Student: The target is the RNA-binding protein KhpA: MSAVVVDAVEHLVRGIVDNPDDVRVDLITSRRGRTVEVHVHPDDLGKVIGRGGRTATALRTLVAGIGGRGIRVDVVDTDQ

The starting antibody Fv is: VH: QVQLQESGPGLVKPSQTLSLTCSFSGFSLNTRVYGVGWIRQPSGKGLEWLAYINYNDKIRYNPSLKSRLTISKDTSKNQVSLKITSVTAADTAVYFCARVIHMVLDYWGQGTLVTVSS VL: DIQMTQSTSSLSASVGDRVTITCRASQRVGELVAWYQQKPGKAVKLLIYYADNLKSGVPSRFSGSGSGTDYTLTISSLQQEDFATYFCQQGNRIPWTFGQGTKLEIK

Predicted structure:
Amino acid sequence: MSAVVVDAVEHLVRGIVDNPDDVRVDLITSRRGRTVEVHVHPDDLGKVIGRGGRTATALRTLVAGIGGRGIRVDVVDTDQ
Amino acid sequence: QVQLQESGPGLVKPSQTLSLTCSFSGFSLNTRVYGVGWIRQPSGKGLEWLAYINYNDKIRYNPSLKSRLTISKDTSKNQVSLKITSVTAADTAVYFCARVIHMVLDYWGQGTLVTVSS
Amino acid sequence: DIQMTQSTSSLSASVGDRVTITCRASQRVGELVAWYQQKPGKAVKLLIYYADNLKSGVPSRFSGSGSGTDYTLTISSLQQEDFATYFCQQGNRIPWTFGQGTKLEIK
Repeated sequence: MSAVVVDAVEHLVRGIVDNPDDVRVDLITSRRGRTVEVHVHPDDLGKVIGRGGRTATALRTLVAGIGGRGIRVDVVDTDQ
Repeated sequence: QVQLQESGPGLVKPSQTLSLTCSFSGFSLNTRVYGVGWIRQPSGKGLEWLAYINYNDKIRYNPSLKSRLTISKDTSKNQVSLKITSVTAADTAVYFCARVIHMVLDYWGQGTLVTVSS
Repeated sequence: DIQMTQSTSSLSASVGDRVTITCRASQRVGELVAWYQQKPGKAVKLLIYYADNLKSGVPSRFSGSGSGTDYTLTISSLQQEDFATYFCQQGNRIPWTFGQGTKLEIK
């Protein structure tokens, strides 16, 4: 089930970005719950967040449909 | 209603450690991918981002200040703290805290002035 | 570090004017640009995020645009309450950086 969520998000994000080889999607389980972390090339951050947050909202909807509600979606910032 | 409020010492002597606290309400670091960040503004000058801490304990510092900064959170109290060591007059500024969501600062406190003076 | 440059530090205008404030990034920032309004003694307000998205509750006379390195904030018909200082900010790379600010003053 977790591999399906990660694979689906990764596939979608790779289709959106200019640098698909830099895409990494991880499912993180902790005491705070479950989070899908989306890592992309810095130049692609805006594409994944999308206009008005629409792409991030679509990702949350996809994750909820596959893995159930209560999974957060985090588009991770660029560390220098 | 999302609200953030800074508290600090007002006056700090050079070489001492400046300690700031951000108290917030209307959101929690437990339920979404929110963070809290710190920004400062010297009098009549621009804004300088200092640090943030996220819901998942991830921390980012401005590299130019990293050696002097420590950010921490107390999620149960809805508080985030910032310490700046070895302060000088250059650290005199209004200090703001703000909520972070996906690289954007969507709600800010009113700011608290800190003066570094002997 | 990415420099955000607001070439105009102060701008005089009258109520009803159309005002445009520009911000140039020293490199591409992937449209992760926000605009903020600052008035003395008040909390800073987010106006625009992701270059062109209006934050809920912000009047529709505010708009943002831009791509690559060049971004603008536009106020279509200036109101008395819009006299303030405006900052752009990039969130693409750490450290997040702000423009120097543009103070909008009464003509």

Where do they meet?

Tutor: The site includes KhpA's stretch from Pro42 to Arg54, its helical Arg60, and a strand and loop from Arg72 to Gln80 carrying the acidic Asp74, Asp77 and Asp79. Antibody residues are marked VH or VL, and numbering is sequential along each chain. Every structure and outcome here is predicted, with nothing measured.

Student: Is VH H102L good or bad for binding?

Tutor: Bad, by prediction. In CDR-H3, VH His102 rests against target Val75 and hydrogen-bonds to its backbone. Leucine's side chain cannot make that bond, which may matter here, but the mutant has no reliable placement. The start remains our baseline.

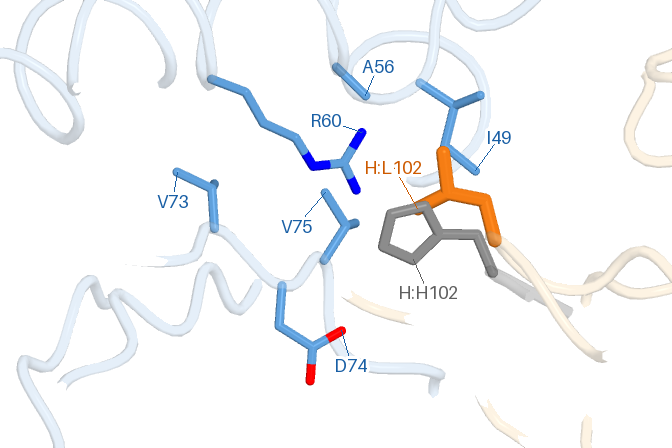
VH H102L, old side chain gray and new orange, with target residues including Asp74 and Val75 in blue. In every panel, a dashed line is a polar contact in that particular model; a bond that most other predictions lack is treated as absent in the text.

Student: Do VH H102F, VH M103R and VL I94Q together strengthen the hold?

Tutor: No, predicted binding gets far weaker, and the docking is uncertain. VH Met103 lies against target Leu45 and Asp77, and a charge beside that leucine may be costly, though the three effects cannot be separated.

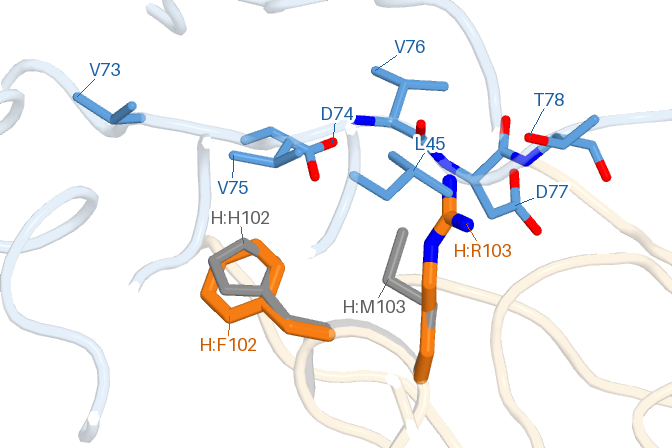
VH H102F and M103R, laid onto the earlier pose, with target Leu45, Val75 and Asp77.

Student: What does VL N92Y do to affinity?

Tutor: It reduces predicted affinity. VL Asn92 in CDR-L3 hydrogen-bonds to the backbone of target Pro42. Tyrosine may be too bulky there, but no dependable structure confirms this.

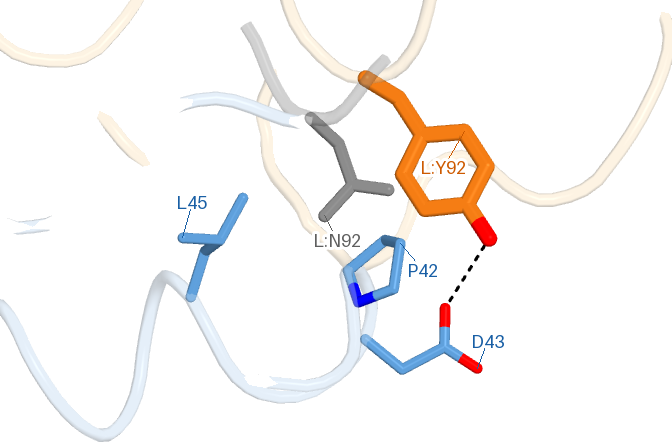
VL N92Y with target Pro42, Asp43 and Leu45.

Student: Good or bad for binding: VH D57E?

Tutor: Neither, as modelled. VH Asp57 in CDR-H2 forms a salt bridge with target Arg32. The longer glutamate also reaches target Arg31, and VH His102 gains contact with target Ile49, without evident benefit. The baseline stays.

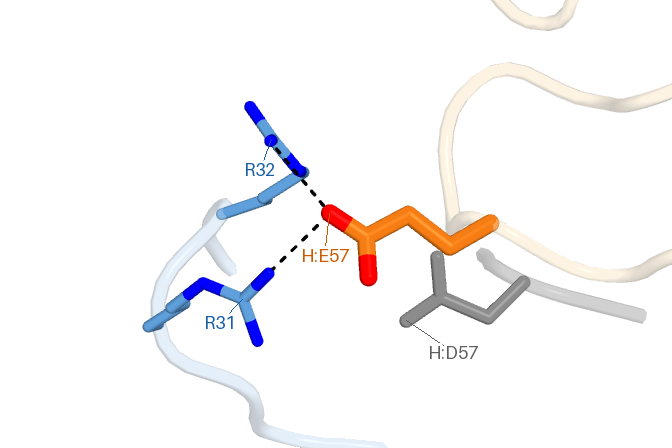
VH D57E with target Arg31 and Arg32.

Student: Does VL N92W strengthen binding?

Tutor: No, it is predicted to be far weaker, with no trustworthy pose. Tryptophan is larger than tyrosine and fares worse, suggesting limited room where the asparagine meets target Pro42.

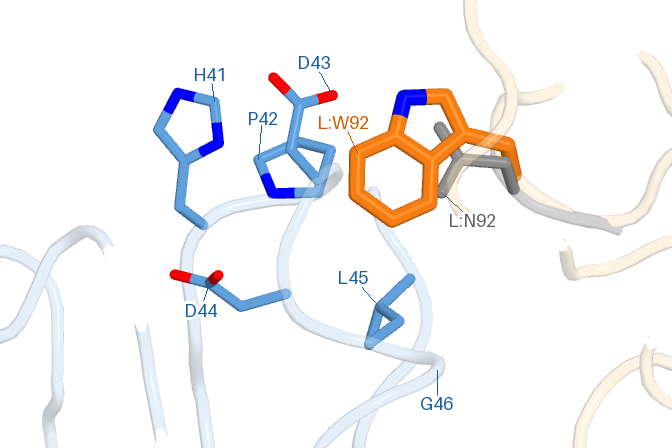
VL N92W, laid onto the earlier pose, with target Pro42, Asp43 and Leu45.

Student: What do VH K58R, VH H102L and VL I94H do to affinity?

Tutor: They raise predicted affinity, and all three enter the baseline. VH Lys58 only grazes the target, whereas arginine, with its broad charged tip, bridges target Asp74 and Asp77 and lies against Val76. VL His94 replaces a marginal isoleucine contact with a hydrogen bond to target Asp77, and VH Asn56 gains one to target Glu37. VH Leu102 loses the bond to target Val75. Since that mutation hurts alone, the other two plausibly outweigh it.

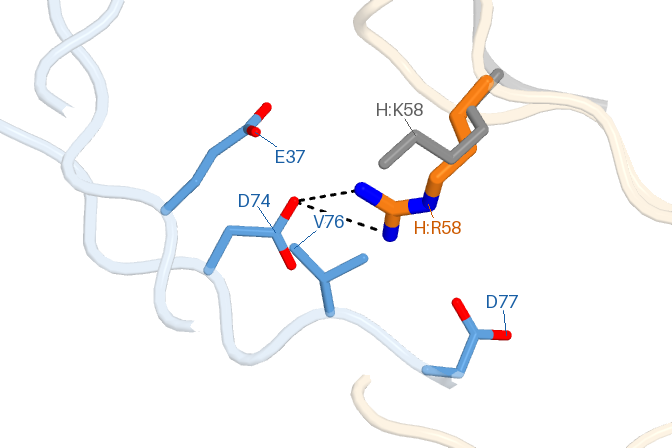
VH K58R with target Glu37, Asp74, Val76 and Asp77.

Student: Is VL N53S good or bad?

Tutor: Good for computed binding, so it is carried forward. In this baseline, VL Asn53 of CDR-L2 simply rests against target Gly52. Serine hydrogen-bonds to that glycine's backbone, which may explain the gain.

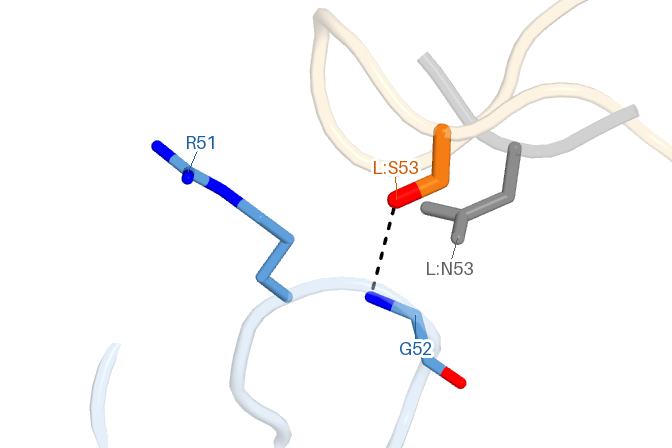
VL N53S with target Arg51 and Gly52.

Student: Do VL Y49L and N92I tighten the hold?

Tutor: No, the expected hold is far weaker, and the complex cannot be placed reliably. The pair removes the framework ring of VL Tyr49 from target Gly52 and the amide of VL Asn92 from target Pro42. Either change could be responsible.

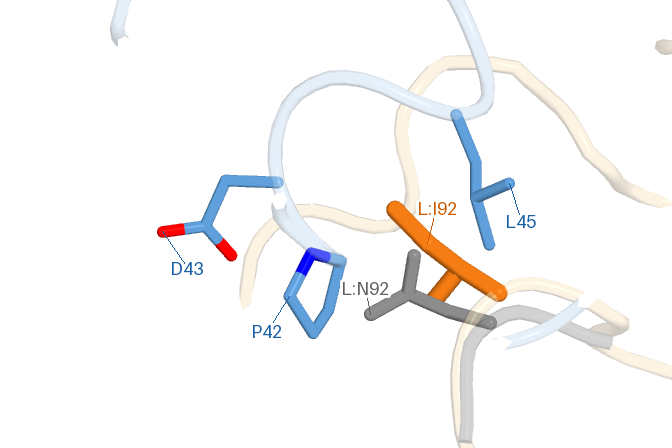
VL N92I with target Pro42, Asp43 and Leu45.

Student: How does VH R60K affect affinity?

Tutor: It lowers it in the model. VH Arg60 binds both the carboxylate and backbone of target Asp77, while touching Asp79. Lysine makes only a salt bridge to Asp79, so positive charge alone seems insufficient.

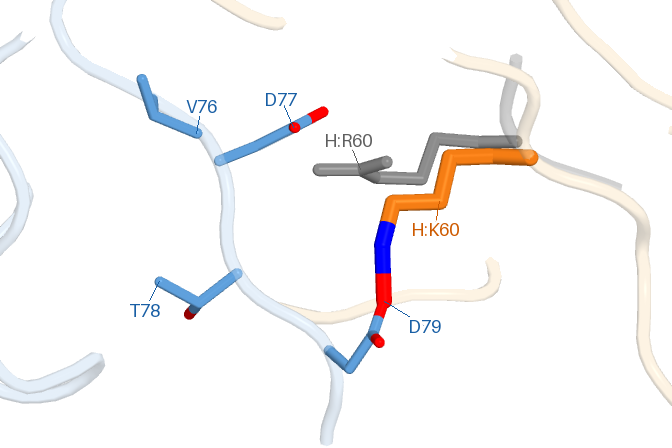
VH R60K with target Asp77 and Asp79.

Student: Good or bad: VH D57N, VH R58K and VL D52S together?

Tutor: Bad for predicted binding. Each gives up charge pairing: VH Asp57 with target Arg32, VH Arg58 with target Asp74 and Asp77, and VL Asp52 with target Arg51. The replacements hardly reach the target, and a new bridge from VH Arg60 to target Asp79 apparently cannot compensate.

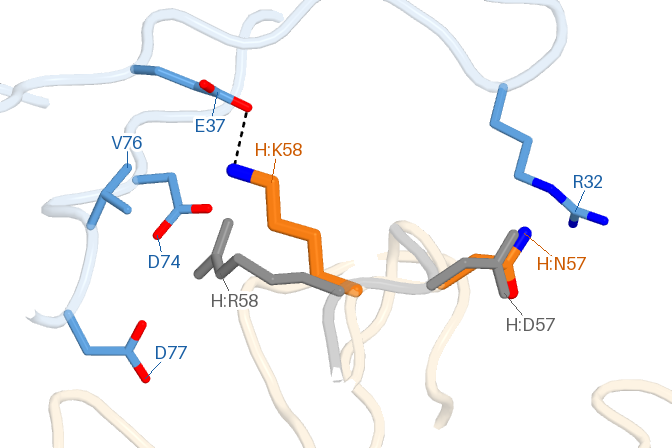
VH R58K and D57N with target Arg32, Asp74 and Asp77.

Student: Do VH R32G, VH M103R and VL H94K strengthen binding?

Tutor: No, computed binding is far weaker, and the pose is unresolved. The mutant gives up VH Met103, nestled against target Leu45 and Ile49, and VL His94, bonded to target Asp77. Both mutants containing VH M103R fare very poorly, which casts suspicion on it without isolating it.

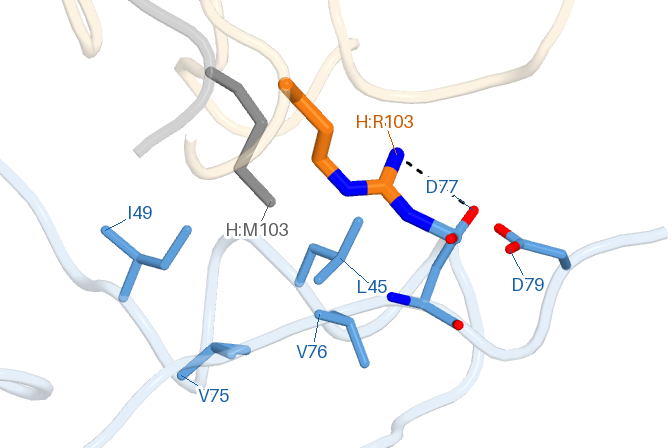
VH M103R with target Leu45, Ile49 and Asp77.

Student: What does VH I101E do to affinity?

Tutor: It raises modelled affinity and joins the baseline. VH Ile101 in CDR-H3 has no steady target contact, while glutamate just reaches target Arg60. Opposite charges attract at a distance, which may help despite so slight a contact.

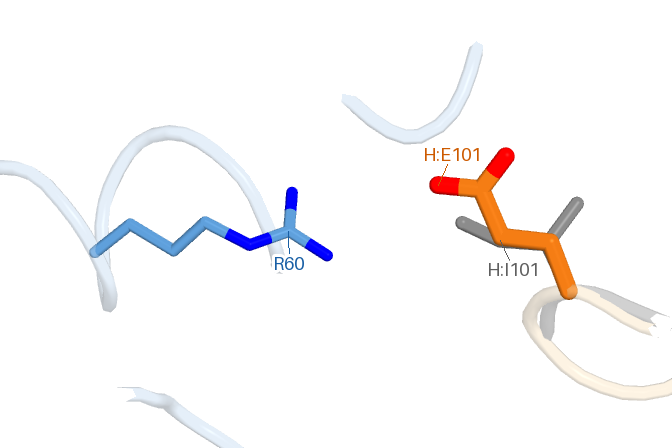
VH I101E with target Arg60.

Student: Are VH R32G and VL S53N good or bad together?

Tutor: Good, by prediction, and both are kept. VH Arg32 in CDR-H1 sits near the like-charged target Arg60. With glycine there, the backbone hydrogen-bonds to target Arg72, VH Glu101 bridges to target Arg60, and VH Leu102 settles against target Asp74 and Val75. The restored VL Asn53 retains serine's bond to target Gly52, though contacts elsewhere are lost, including the VH Asp57 bridge. Relief of repulsion is plausible, but neither mutation is tested alone here.

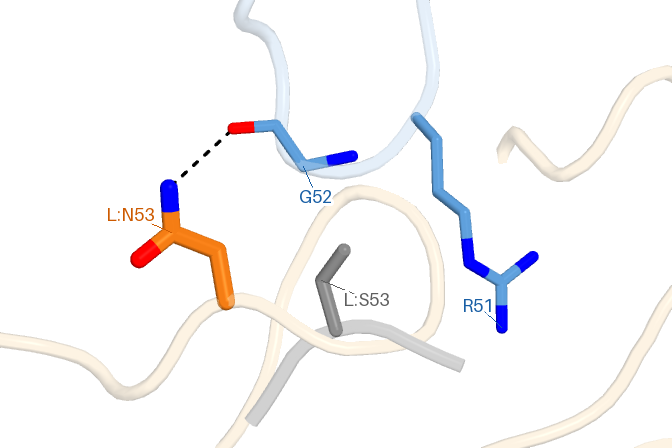
VL S53N with target Arg51 and Gly52.

Student: Does VH Y52R strengthen the hold?

Tutor: No, predicted binding weakens. VH Tyr52 in CDR-H2 leans on target Asp77 and hydrogen-bonds to it. Arginine makes a salt bridge instead, but VH Arg58 leaves target Asp74 and Asp77 for Glu37. The arginines may be competing for one acidic patch.

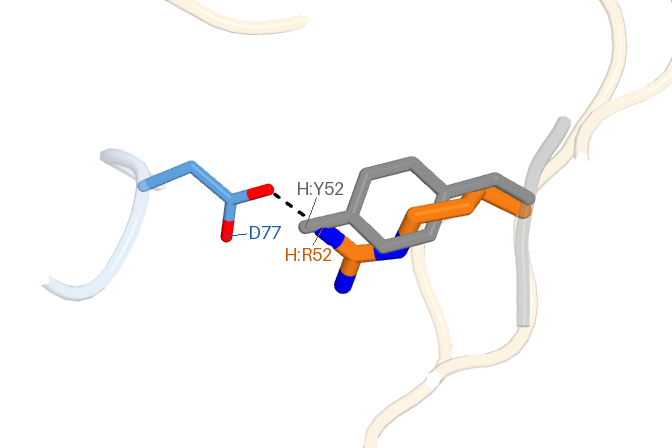
VH Y52R with target Asp77.

Student: What does VL R93Y do to affinity?

Tutor: It leaves computed affinity about the same, so the baseline stays. The salt bridge from VL Arg93 to target Asp43 becomes a hydrogen bond, plus contact with target Pro42, apparently an even trade.

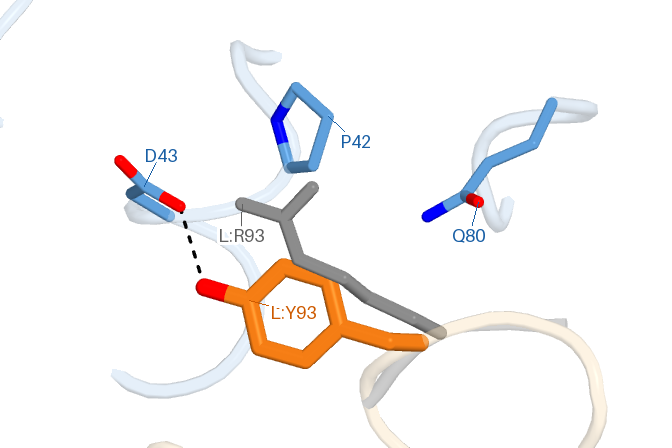
VL R93Y with target Pro42, Asp43 and Gln80.

Student: Good or bad for binding: VH Y52H?

Tutor: Neither, as predicted, and tyrosine stays. Histidine preserves the hydrogen bond to target Asp77. VH Arg58 swaps target Asp77 for Glu37 but keeps Asp74, perhaps explaining why histidine is tolerated better than arginine.

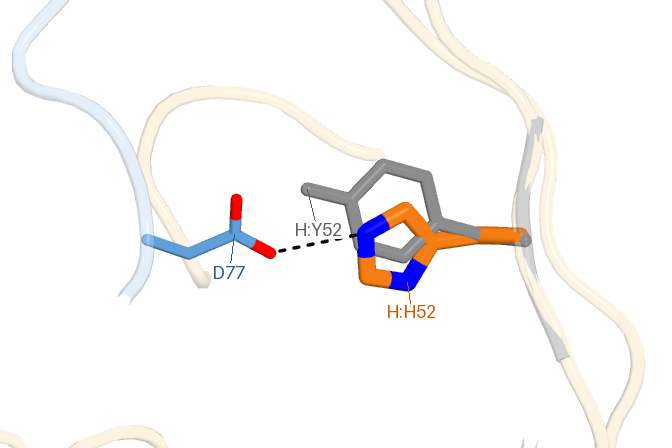
VH Y52H with target Asp77.

Student: Does VL L32V strengthen binding?

Tutor: No, modelled binding gets far weaker. VL Leu32 in CDR-L1 covers target Leu45, Gly46 and Ile49, while the shorter valine reaches only Leu45. New contacts form nearby, but VH Glu101 loses its bridge to target Arg60, and VH Arg60 its bond to the backbone of target Asp77. The leucine may help seat the whole Fv.

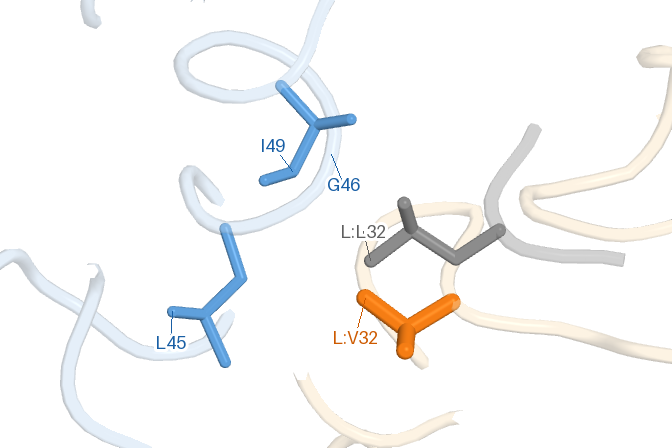
VL L32V with target Leu45, Gly46 and Ile49.

Student: What does VH R58H do to affinity?

Tutor: It reduces predicted affinity. Histidine, shorter and mostly neutral, merely brushes target Val76 and loses the bridges to Asp74 and Asp77. This single mutation supports a contribution from VH Arg58 itself.

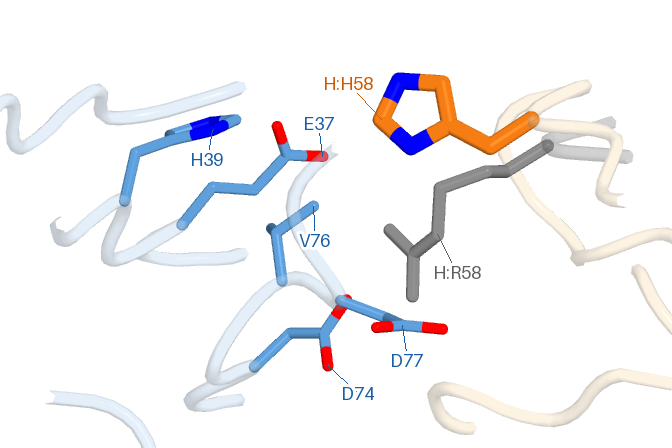
VH R58H with target Asp74, Val76 and Asp77.

Student: Which design ranks best overall?

Tutor: The baseline carrying VH R32G, K58R, I101E and H102L with VL I94H. It is predicted to bind far better than the start, with a confidently modelled interface.

Its sequence is: VH: QVQLQESGPGLVKPSQTLSLTCSFSGFSLNTGVYGVGWIRQPSGKGLEWLAYINYNDRIRYNPSLKSRLTISKDTSKNQVSLKITSVTAADTAVYFCARVELMVLDYWGQGTLVTVSS VL: DIQMTQSTSSLSASVGDRVTITCRASQRVGELVAWYQQKPGKAVKLLIYYADNLKSGVPSRFSGSGSGTDYTLTISSLQQEDFATYFCQQGNRHPWTFGQGTKLEIK

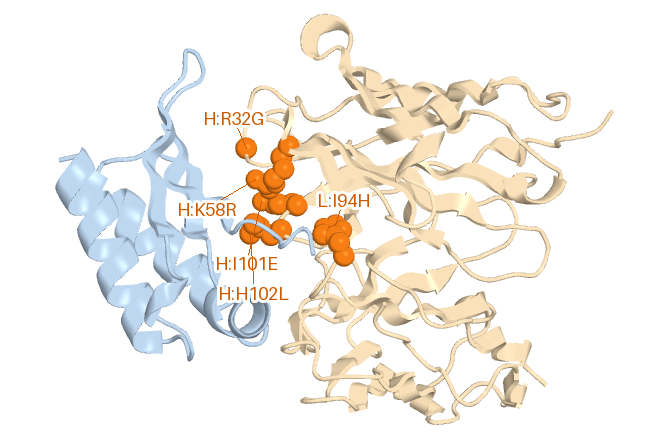
The whole final complex, with the target pale blue, the binder pale orange and side chains that differ from the start as orange spheres.

Student: What does this target want from a binder?

Tutor: Around target Asp74 and Asp77, the predictions favor arginines at VH 58 and 60, supported by hydrogen-bonding rings: VH Tyr55, tyrosine or histidine at VH 52, and probably VL His94. Against target Leu45 and Ile49, they favor nonpolar side chains with enough reach, namely VL Leu32 and, less certainly, VH Met103. Near target Arg60, they favor glutamate at VH 101, probably helped by a small, uncharged VH 32.

They disfavor large rings at VL 92, shortening VL Leu32, lysine at VH 60, histidine at VH 58 and an additional arginine at VH 52. Adding a salt bridge does not by itself improve predicted binding, especially when it displaces existing ones.